The target was the plasmid stabilization protein from Campylobacterota.

Target sequence (possibly one domain of the protein): MTIEKKPKFLKALTGILLYISKDKKSAAIDFENELNRKIEDLVHFPLKYRSSYYFEDGAYRDMIYNGYTIIYKVEKEKILILEIFKWQNK

Starting minibinder, 88 residues: NEEEEEEEDEALSSLLEQLEEIKQKLEALRSGKGSKKARAEAKAELEDEISSFYTEAIALYFRFEDEDANNRIAKAFKIANRLISALQ

Here is the predicted structure of the unmutated complex.
């Protein structure tokens, strides 16, 4: 089972990392490293997180990390990392 | 030092070549030529190449300490973002 990070996720991730880096580059490195560890762990526990609030299909899952939502989809041979965004309270 | 600076220049140049290749492939894909199957396969391949570009660009952004190099990589991100928006 493999991880595929899709362009929409990577585009959003780069924006988040650049934002964090303006304050402290080491914090952006820590954010990416920890997020990557959580994503790689999905190979062992693909259904660890709850079904997505944004999709009716139970193959779509929502991981919460550091106030961000990561939407991923579990397929037979691979896990697709689809989106990342911050839950907004404004 | 000169060895470190040369390695950074080569990596950045390679990254920018990757981006130009993606741009050219996107333009070809948007021409609408080829079968539905061939275009779908080309789109999937292009998405993989875009993902590889972002992954490498992120790695280089954190590896380089030079502000000028980081600004050039950030500019490359902005170009890639526009290309992806055009793909969708």
């Amino acid at each position: 089972m493999t991880i595929e990070k899709k362009p929409k996720f990577l585009k959003a991730l780069t924006g988040i990392l650049l934002y964090i880096s303006k304050d402290k580059k080491s914090a952006a490195i820590d954010f990416e490293n920890e997020l990557n560890r959580k994503i790689e762990d999905l190979v062992h526990f693909p259904l660890k997180y709850r079904s997505s609030y944004y999709f009716e299909d139970g193959a779509y899952r929502d991981m919460i990390y550091n106030g961000y939502t990561i939407i991923y989809k579990v397929e037979k041979e691979k896990i697709l990392i689809l989106e990342i965004f911050k839950w907004q309270n404004k | 030092n000169e060895e470190e600076e040369e390695e950074e220049d080569e990596a950045l140049s390679s990254l920018l070549e990757q981006l130009e290749e993606i741009k050219q492939k996107l333009e070809a894909l948007r021409s609408g030529k080829g079968s539905k199957k061939a275009r779908a396969e080309a789109k999937a391949e292009l998405e993989d190449e875009i993902s590889s570009f972002y992954t490498e660009a992120i790695a280089l952004y954190f590896r380089f300490e030079d502000e000028d190099a980081n600004n050039r990589i950030a500019k490359a991100f902005k170009i890639a973002n526009r290309l992806i928006s055009a793909l969708q």

All structures and binding outcomes described here were predicted by computation, and none was measured experimentally.

The binder mutant S51Y+Y54S was predicted to impair binding severely relative to the starting design, which served as the baseline. Both positions lay in helix 2, where S51 had hydrogen-bonded to the backbone of target K5 and Y54 had rested against target L10, K11 and T14. The mutant could not be placed reliably on the target. Crowding at position 51 and loss of the ring at position 54 were both plausible causes, and neither mutation was kept.

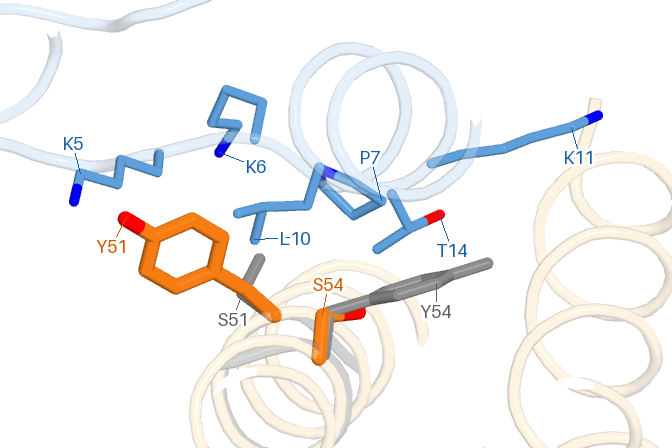
S51Y+Y54S laid onto the baseline pose near target K5, L10, K11 and T14, with old side chains in gray, new ones in orange and target residues in blue. Dashes in these pictures mark polar contacts in a single prediction; the text goes by what most predictions agree on, which may be fewer bonds.

N70D, in binder helix 3, left predicted binding essentially unchanged. The asparagine had only grazed target K25, whereas the aspartate formed a salt bridge with it. Elsewhere, binder Y61 gained a hydrogen bond to target S21, and binder F62 and I84 reached target E32 and K11, respectively. These added contacts brought no evident benefit, and the baseline retained N70.

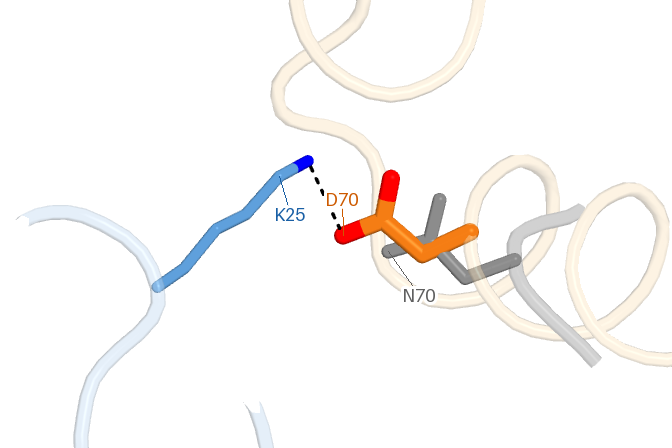
Binder mutation N70D beside target K25.

F62Y was predicted to be highly damaging and was discarded. The phenylalanine, in binder helix 2, had nestled among target L17, K25, A28 and I29, but with tyrosine no dependable bound arrangement emerged. Since the two side chains differ only by a hydroxyl, this largely nonpolar patch probably lacked either the room or a hydrogen-bonding partner for that group.

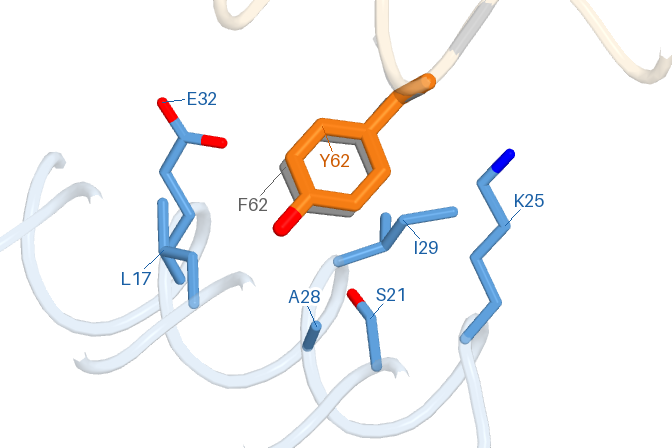
Binder mutation F62Y with target L17, K25, A28 and I29.

Predicted affinity decreased with I58R+F62L, so the baseline stood. Binder I58, in helix 2, had lain against target T14 and L17. Arginine stayed against T14, hydrogen-bonded to it and formed a salt bridge with target E32, but gave up L17. Binder L62 touched only target I29, and the contacts of binder I50 with target P7 and of the binder Y61 side chain with target K25 were lost. The new polar interactions apparently did not repay the lost packing, although the two mutations' effects could not be separated.

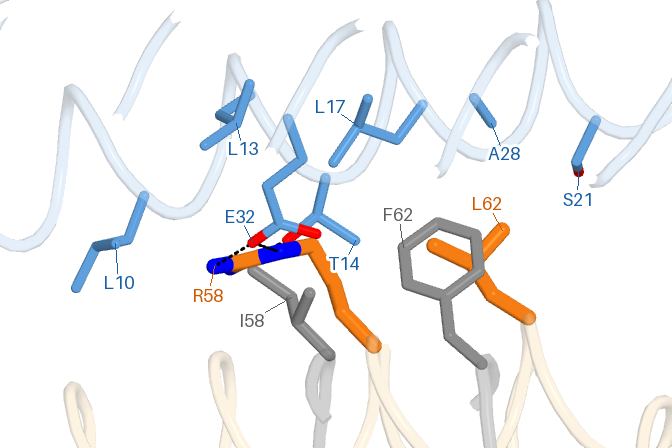
Binder mutations I58R+F62L with target T14, L17, A28 and E32.

I58V+F62Y underperformed the baseline by a wide margin in silico and was set aside. The original side chains had together covered target T14, L17, K25, A28 and I29, whereas the mutant's placement was too uncertain for contacts to be assigned. F62Y alone had behaved the same way, so this result said little about valine at binder position 58.

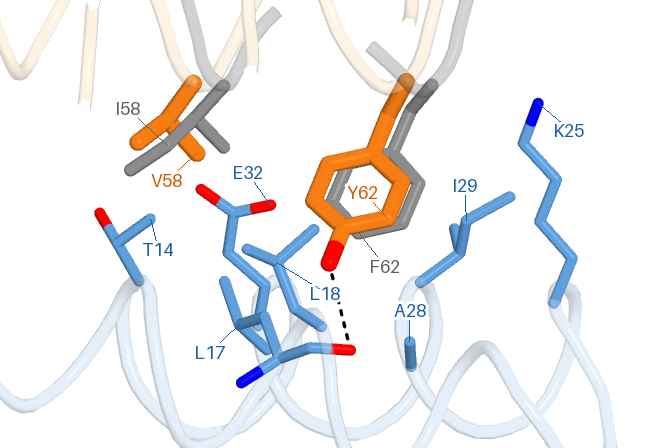
Binder mutations I58V+F62Y with target T14, L17, K25, A28 and I29.

With Y61R+N70S, predicted binding was greatly reduced. Binder Y61, in helix 2, had lain across target L18, S21 and K25 and hydrogen-bonded to K25 through its backbone, while binder N70 had made only marginal contact with that lysine. No trustworthy complex was obtained, and the pair was dropped. Exchanging an aromatic ring for a positive charge beside a lysine seemed the likelier cause, but this was not isolated.

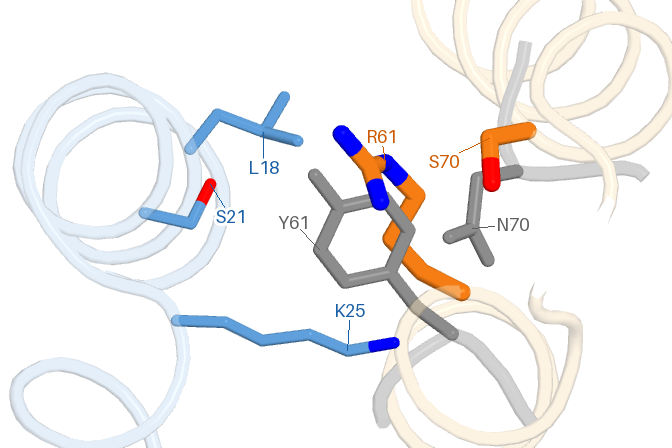
Binder mutations Y61R+N70S with target L18, S21 and K25.

Y54A was predicted to impair binding strongly and was not retained. Alanine removed the ring that had spanned target L10, K11 and T14, and the binder no longer had a well-defined position on the target. As a single mutation, it pointed to Y54 as an anchor, presumably because a methyl group cannot cover the surface that tyrosine buried along the target helix.

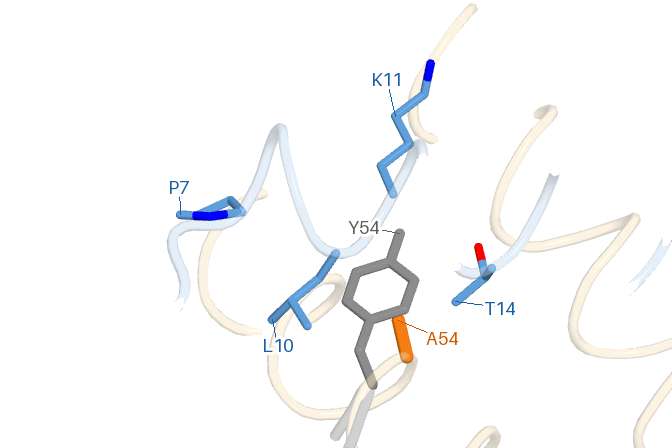
Binder mutation Y54A with target P7, L10, K11 and T14.

T55E, in binder helix 2, was predicted to improve binding. Threonine had scarcely reached target L10. The longer glutamate packed against that leucine and formed a salt bridge with target K5. It appeared to suit the site in both respects, offering methylene groups to the nonpolar residue and a carboxylate to the lysine. The T55E mutant became the baseline.

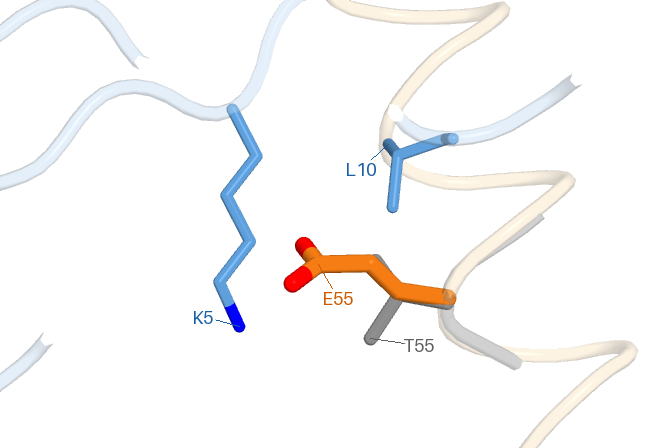
Binder mutation T55E with target K5 and L10.

Predicted affinity increased substantially when F62L+I84F was added. In binder helix 3, I84 had lacked any persistent target contact, whereas F84 lay against target P7, K8 and K11. Binder L62 kept target A28 and I29, released L17 and K25, and reached E32. Binder I58 also gained target L13, while binder I50 lost target P7. An aromatic ring can pack well on proline and on the aliphatic stems of lysines, which may explain the gain, but neither mutation was tested alone. Both were carried into the baseline.

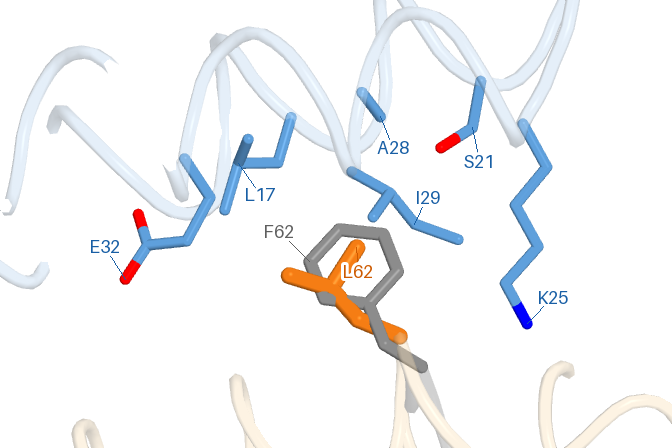
Binder mutation F62L with target L17, K25, A28, I29 and E32.

K33V was predicted to be tolerated, with no clear gain or loss. This binder loop position made no lasting contact with the target as either lysine or valine, so removing its charge presumably mattered little to the interface. The baseline kept K33.

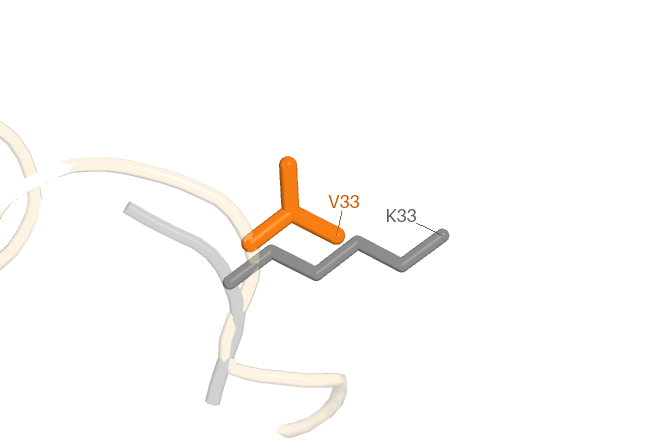
Binder mutation K33V, with no target residue near enough to be drawn.

F64M+F84L performed about as well as the baseline in silico and was not adopted. Binder residue 64, in a loop, hydrogen-bonded to target K25 through its backbone, an interaction that methionine preserved. Binder L84 no longer touched target K8 but still covered P7 and K11, suggesting that an aromatic ring was not essential there.

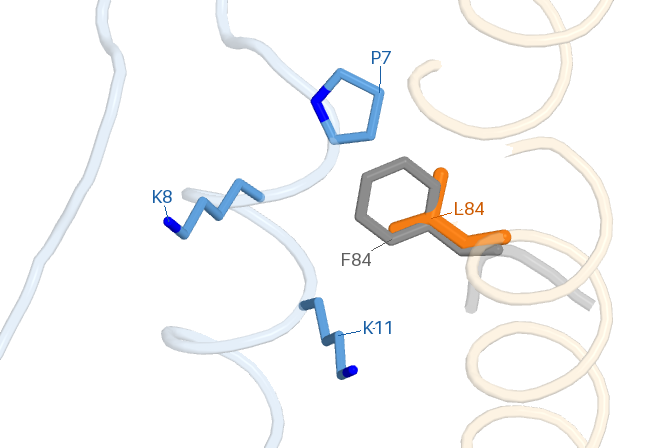
Binder mutation F84L with target P7, K8 and K11.

Predicted binding was effectively unchanged by E47A+F64L. Binder E47, in helix 2, had formed a salt bridge with target K6 in the starting design, but in this baseline it merely brushed target P7, as did alanine. Binder L64 maintained the main-chain hydrogen bond to target K25. Neither original side chain seemed to contribute much, and the baseline was left as it was.

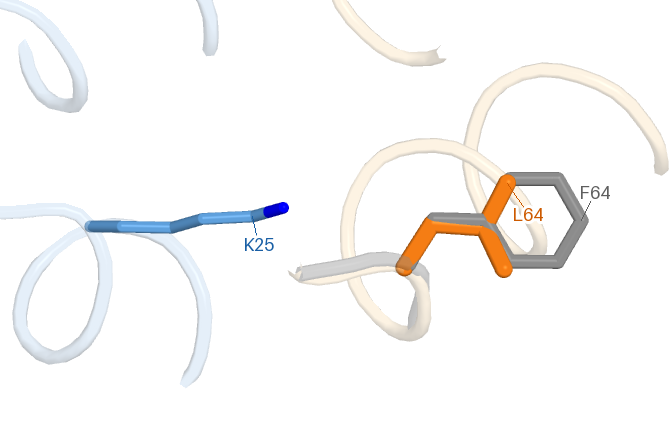
Binder mutation F64L beside target K25.

S51A+Y61D was predicted to be very damaging and was rejected. Binder A51 touched target P7 but could not make the serine's hydrogen bond to the backbone of target K5. Binder D61 kept the contact with target L18 and the backbone hydrogen bond to target K25, and it hydrogen-bonded to target S21 where tyrosine had packed. Binder Y54 also gained a backbone hydrogen bond to target T14, and binder F77 reached target G15. The contacts alone thus did not explain so large a decline. Loss of the serine hydroxyl, or a charge replacing a ring next to leucine, may have been responsible.

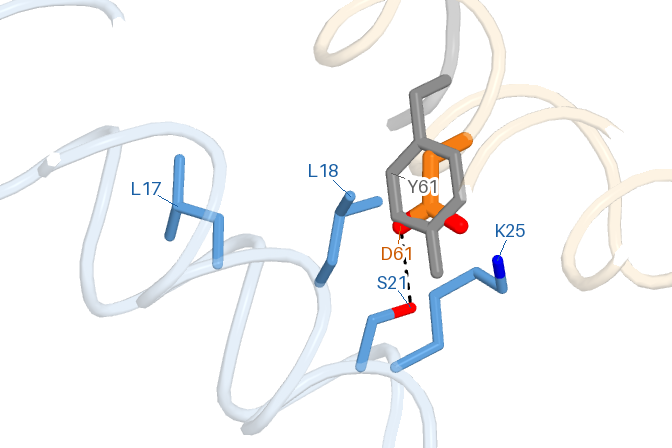
Binder mutation Y61D with target L17, L18, S21 and K25.

With I58V alone, predicted affinity decreased sharply. Isoleucine had contacted target L13, T14 and L17, whereas valine, one carbon smaller, reached only L17. Binder S51 also lost its hydrogen bond to target K5, and binder Y54 and Y61 lost their packing against target T14 and S21, respectively. These losses on either side suggested that I58 helped seat helix 2 as a whole, and it remained in the baseline.

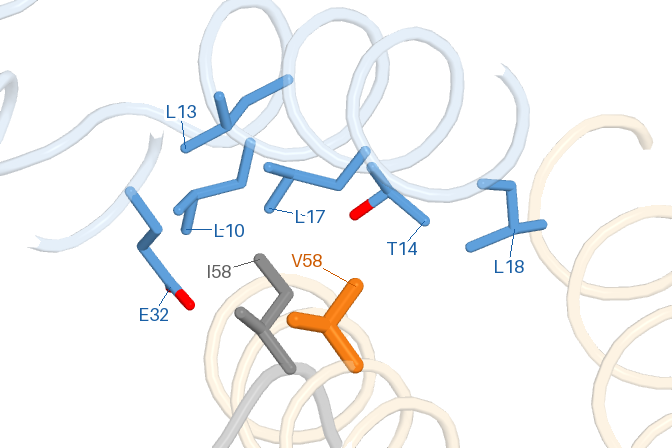
Binder mutation I58V with target L13, T14 and L17.

E20D+F84L was predicted to be neutral and was not carried forward. Binder position 20, in helix 1, did not engage the target consistently with either acidic residue. Binder L84 again held target P7 and K11 while giving up K8, supporting the view that the K8 contact was dispensable.

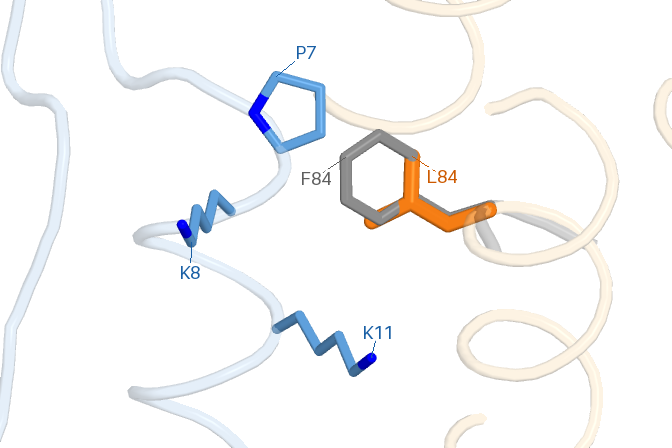
Target P7, K8 and K11 around binder mutation F84L.

S85G made no appreciable difference to predicted binding. Binder S85, in helix 3, had hydrogen-bonded to target K11 in the starting design but only skimmed it in this baseline, and glycine made no stable target contact. There was apparently little to lose by removing the side chain, and the baseline kept serine.

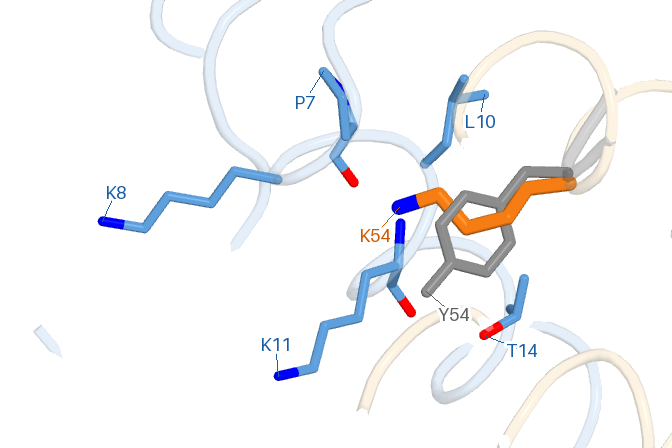
Binder mutation F84L is not drawn here.



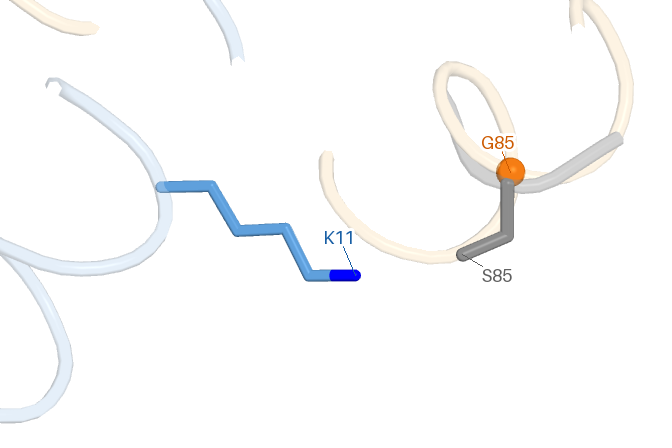
Binder mutation S85G beside target K11.

D48K+Y54K, which was tried just before S85G on the same baseline, was predicted to impair binding severely and was discarded. Binder D48, in helix 2, had sat near the like charge of target E4, and binder Y54 had covered target L10, K11 and T14. The mutant yielded no reliable bound structure. Any relief of repulsion at position 48 was probably outweighed by replacing the ring with a positive charge near target K11, in keeping with the other Y54 mutants.

E47F was predicted to be tolerated but offered no advantage. Phenylalanine settled against target P7, which glutamate had hardly touched, while binder S51 lost its hydrogen bond to the backbone of target K5. The gain and loss may have offset each other, and E47 was retained.

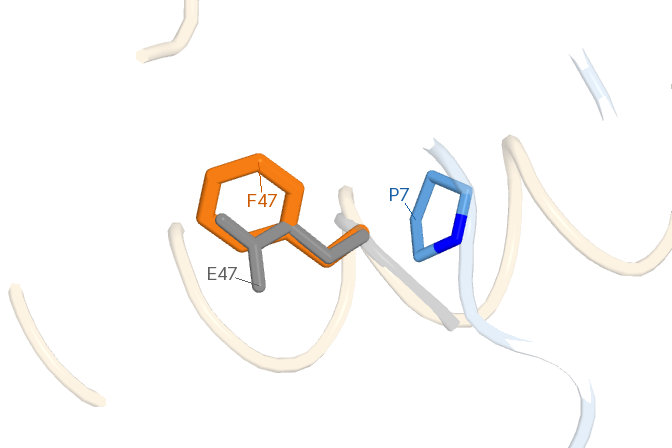
Binder mutation E47F beside target P7.

A76K+S85D outperformed the baseline in silico, and both mutations were kept. Binder position 76, in helix 3, had no sustained target contact before or after. Binder D85 turned a glancing contact with target K11 into a salt bridge, and binder A74 came against target L18. The new charge pair was a plausible source of the improvement, although S85D was not tested alone.

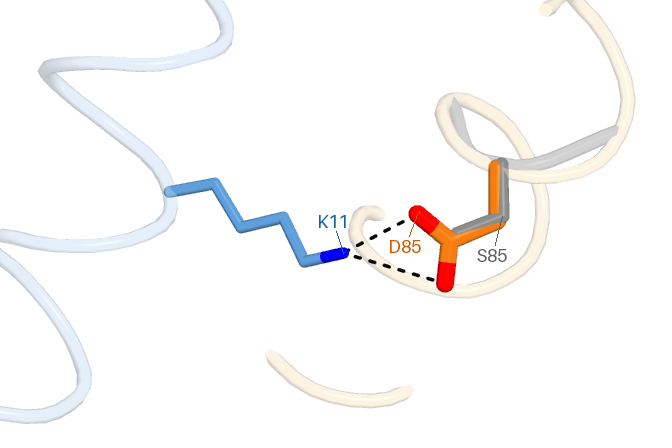
Binder mutation S85D beside target K11.

The best design overall carried T55E+F62L+A76K+I84F+S85D. Its predicted binding was greatly improved over the starting design, and its interface was modelled with confidence.

Final sequence: NEEEEEEEDEALSSLLEQLEEIKQKLEALRSGKGSKKARAEAKAELEDEISSFYEEAIALYLRFEDEDANNRIAKKFKIANRLFDALQ

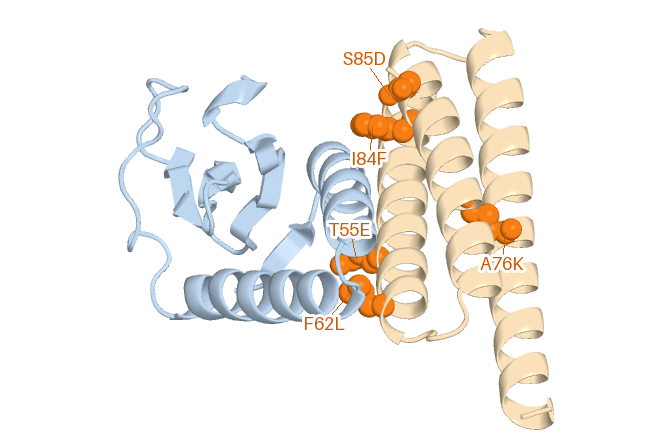
The final complex, with the target in pale blue, the binder in pale orange and side chains that differ from the start as orange spheres.

The predictions favored a binder that laid large, mostly nonpolar side chains along the target's helical surface: Y54 against target L10, K11 and T14, I58 against target L13, T14 and L17, and Y61 against target L18, S21 and K25. Binder position 62 accommodated leucine or phenylalanine near target A28 and I29, as did position 84 near target P7 and K11. Binder F77 and N81 added packing but were never mutated. Around this core, the favored design had acidic residues at binder positions 55 and 85, paired with target K5 and K11, and a small hydrogen-bonding serine at position 51. A salt bridge was not sufficient in itself, as N70D showed, and binder positions 47 and 64 accepted varied side chains. The predictions argued against removing the ring at position 54, shortening I58 or adding a hydroxyl to the ring at position 62 and, on the evidence of double mutants only, against placing charges at positions 54, 58 or 61.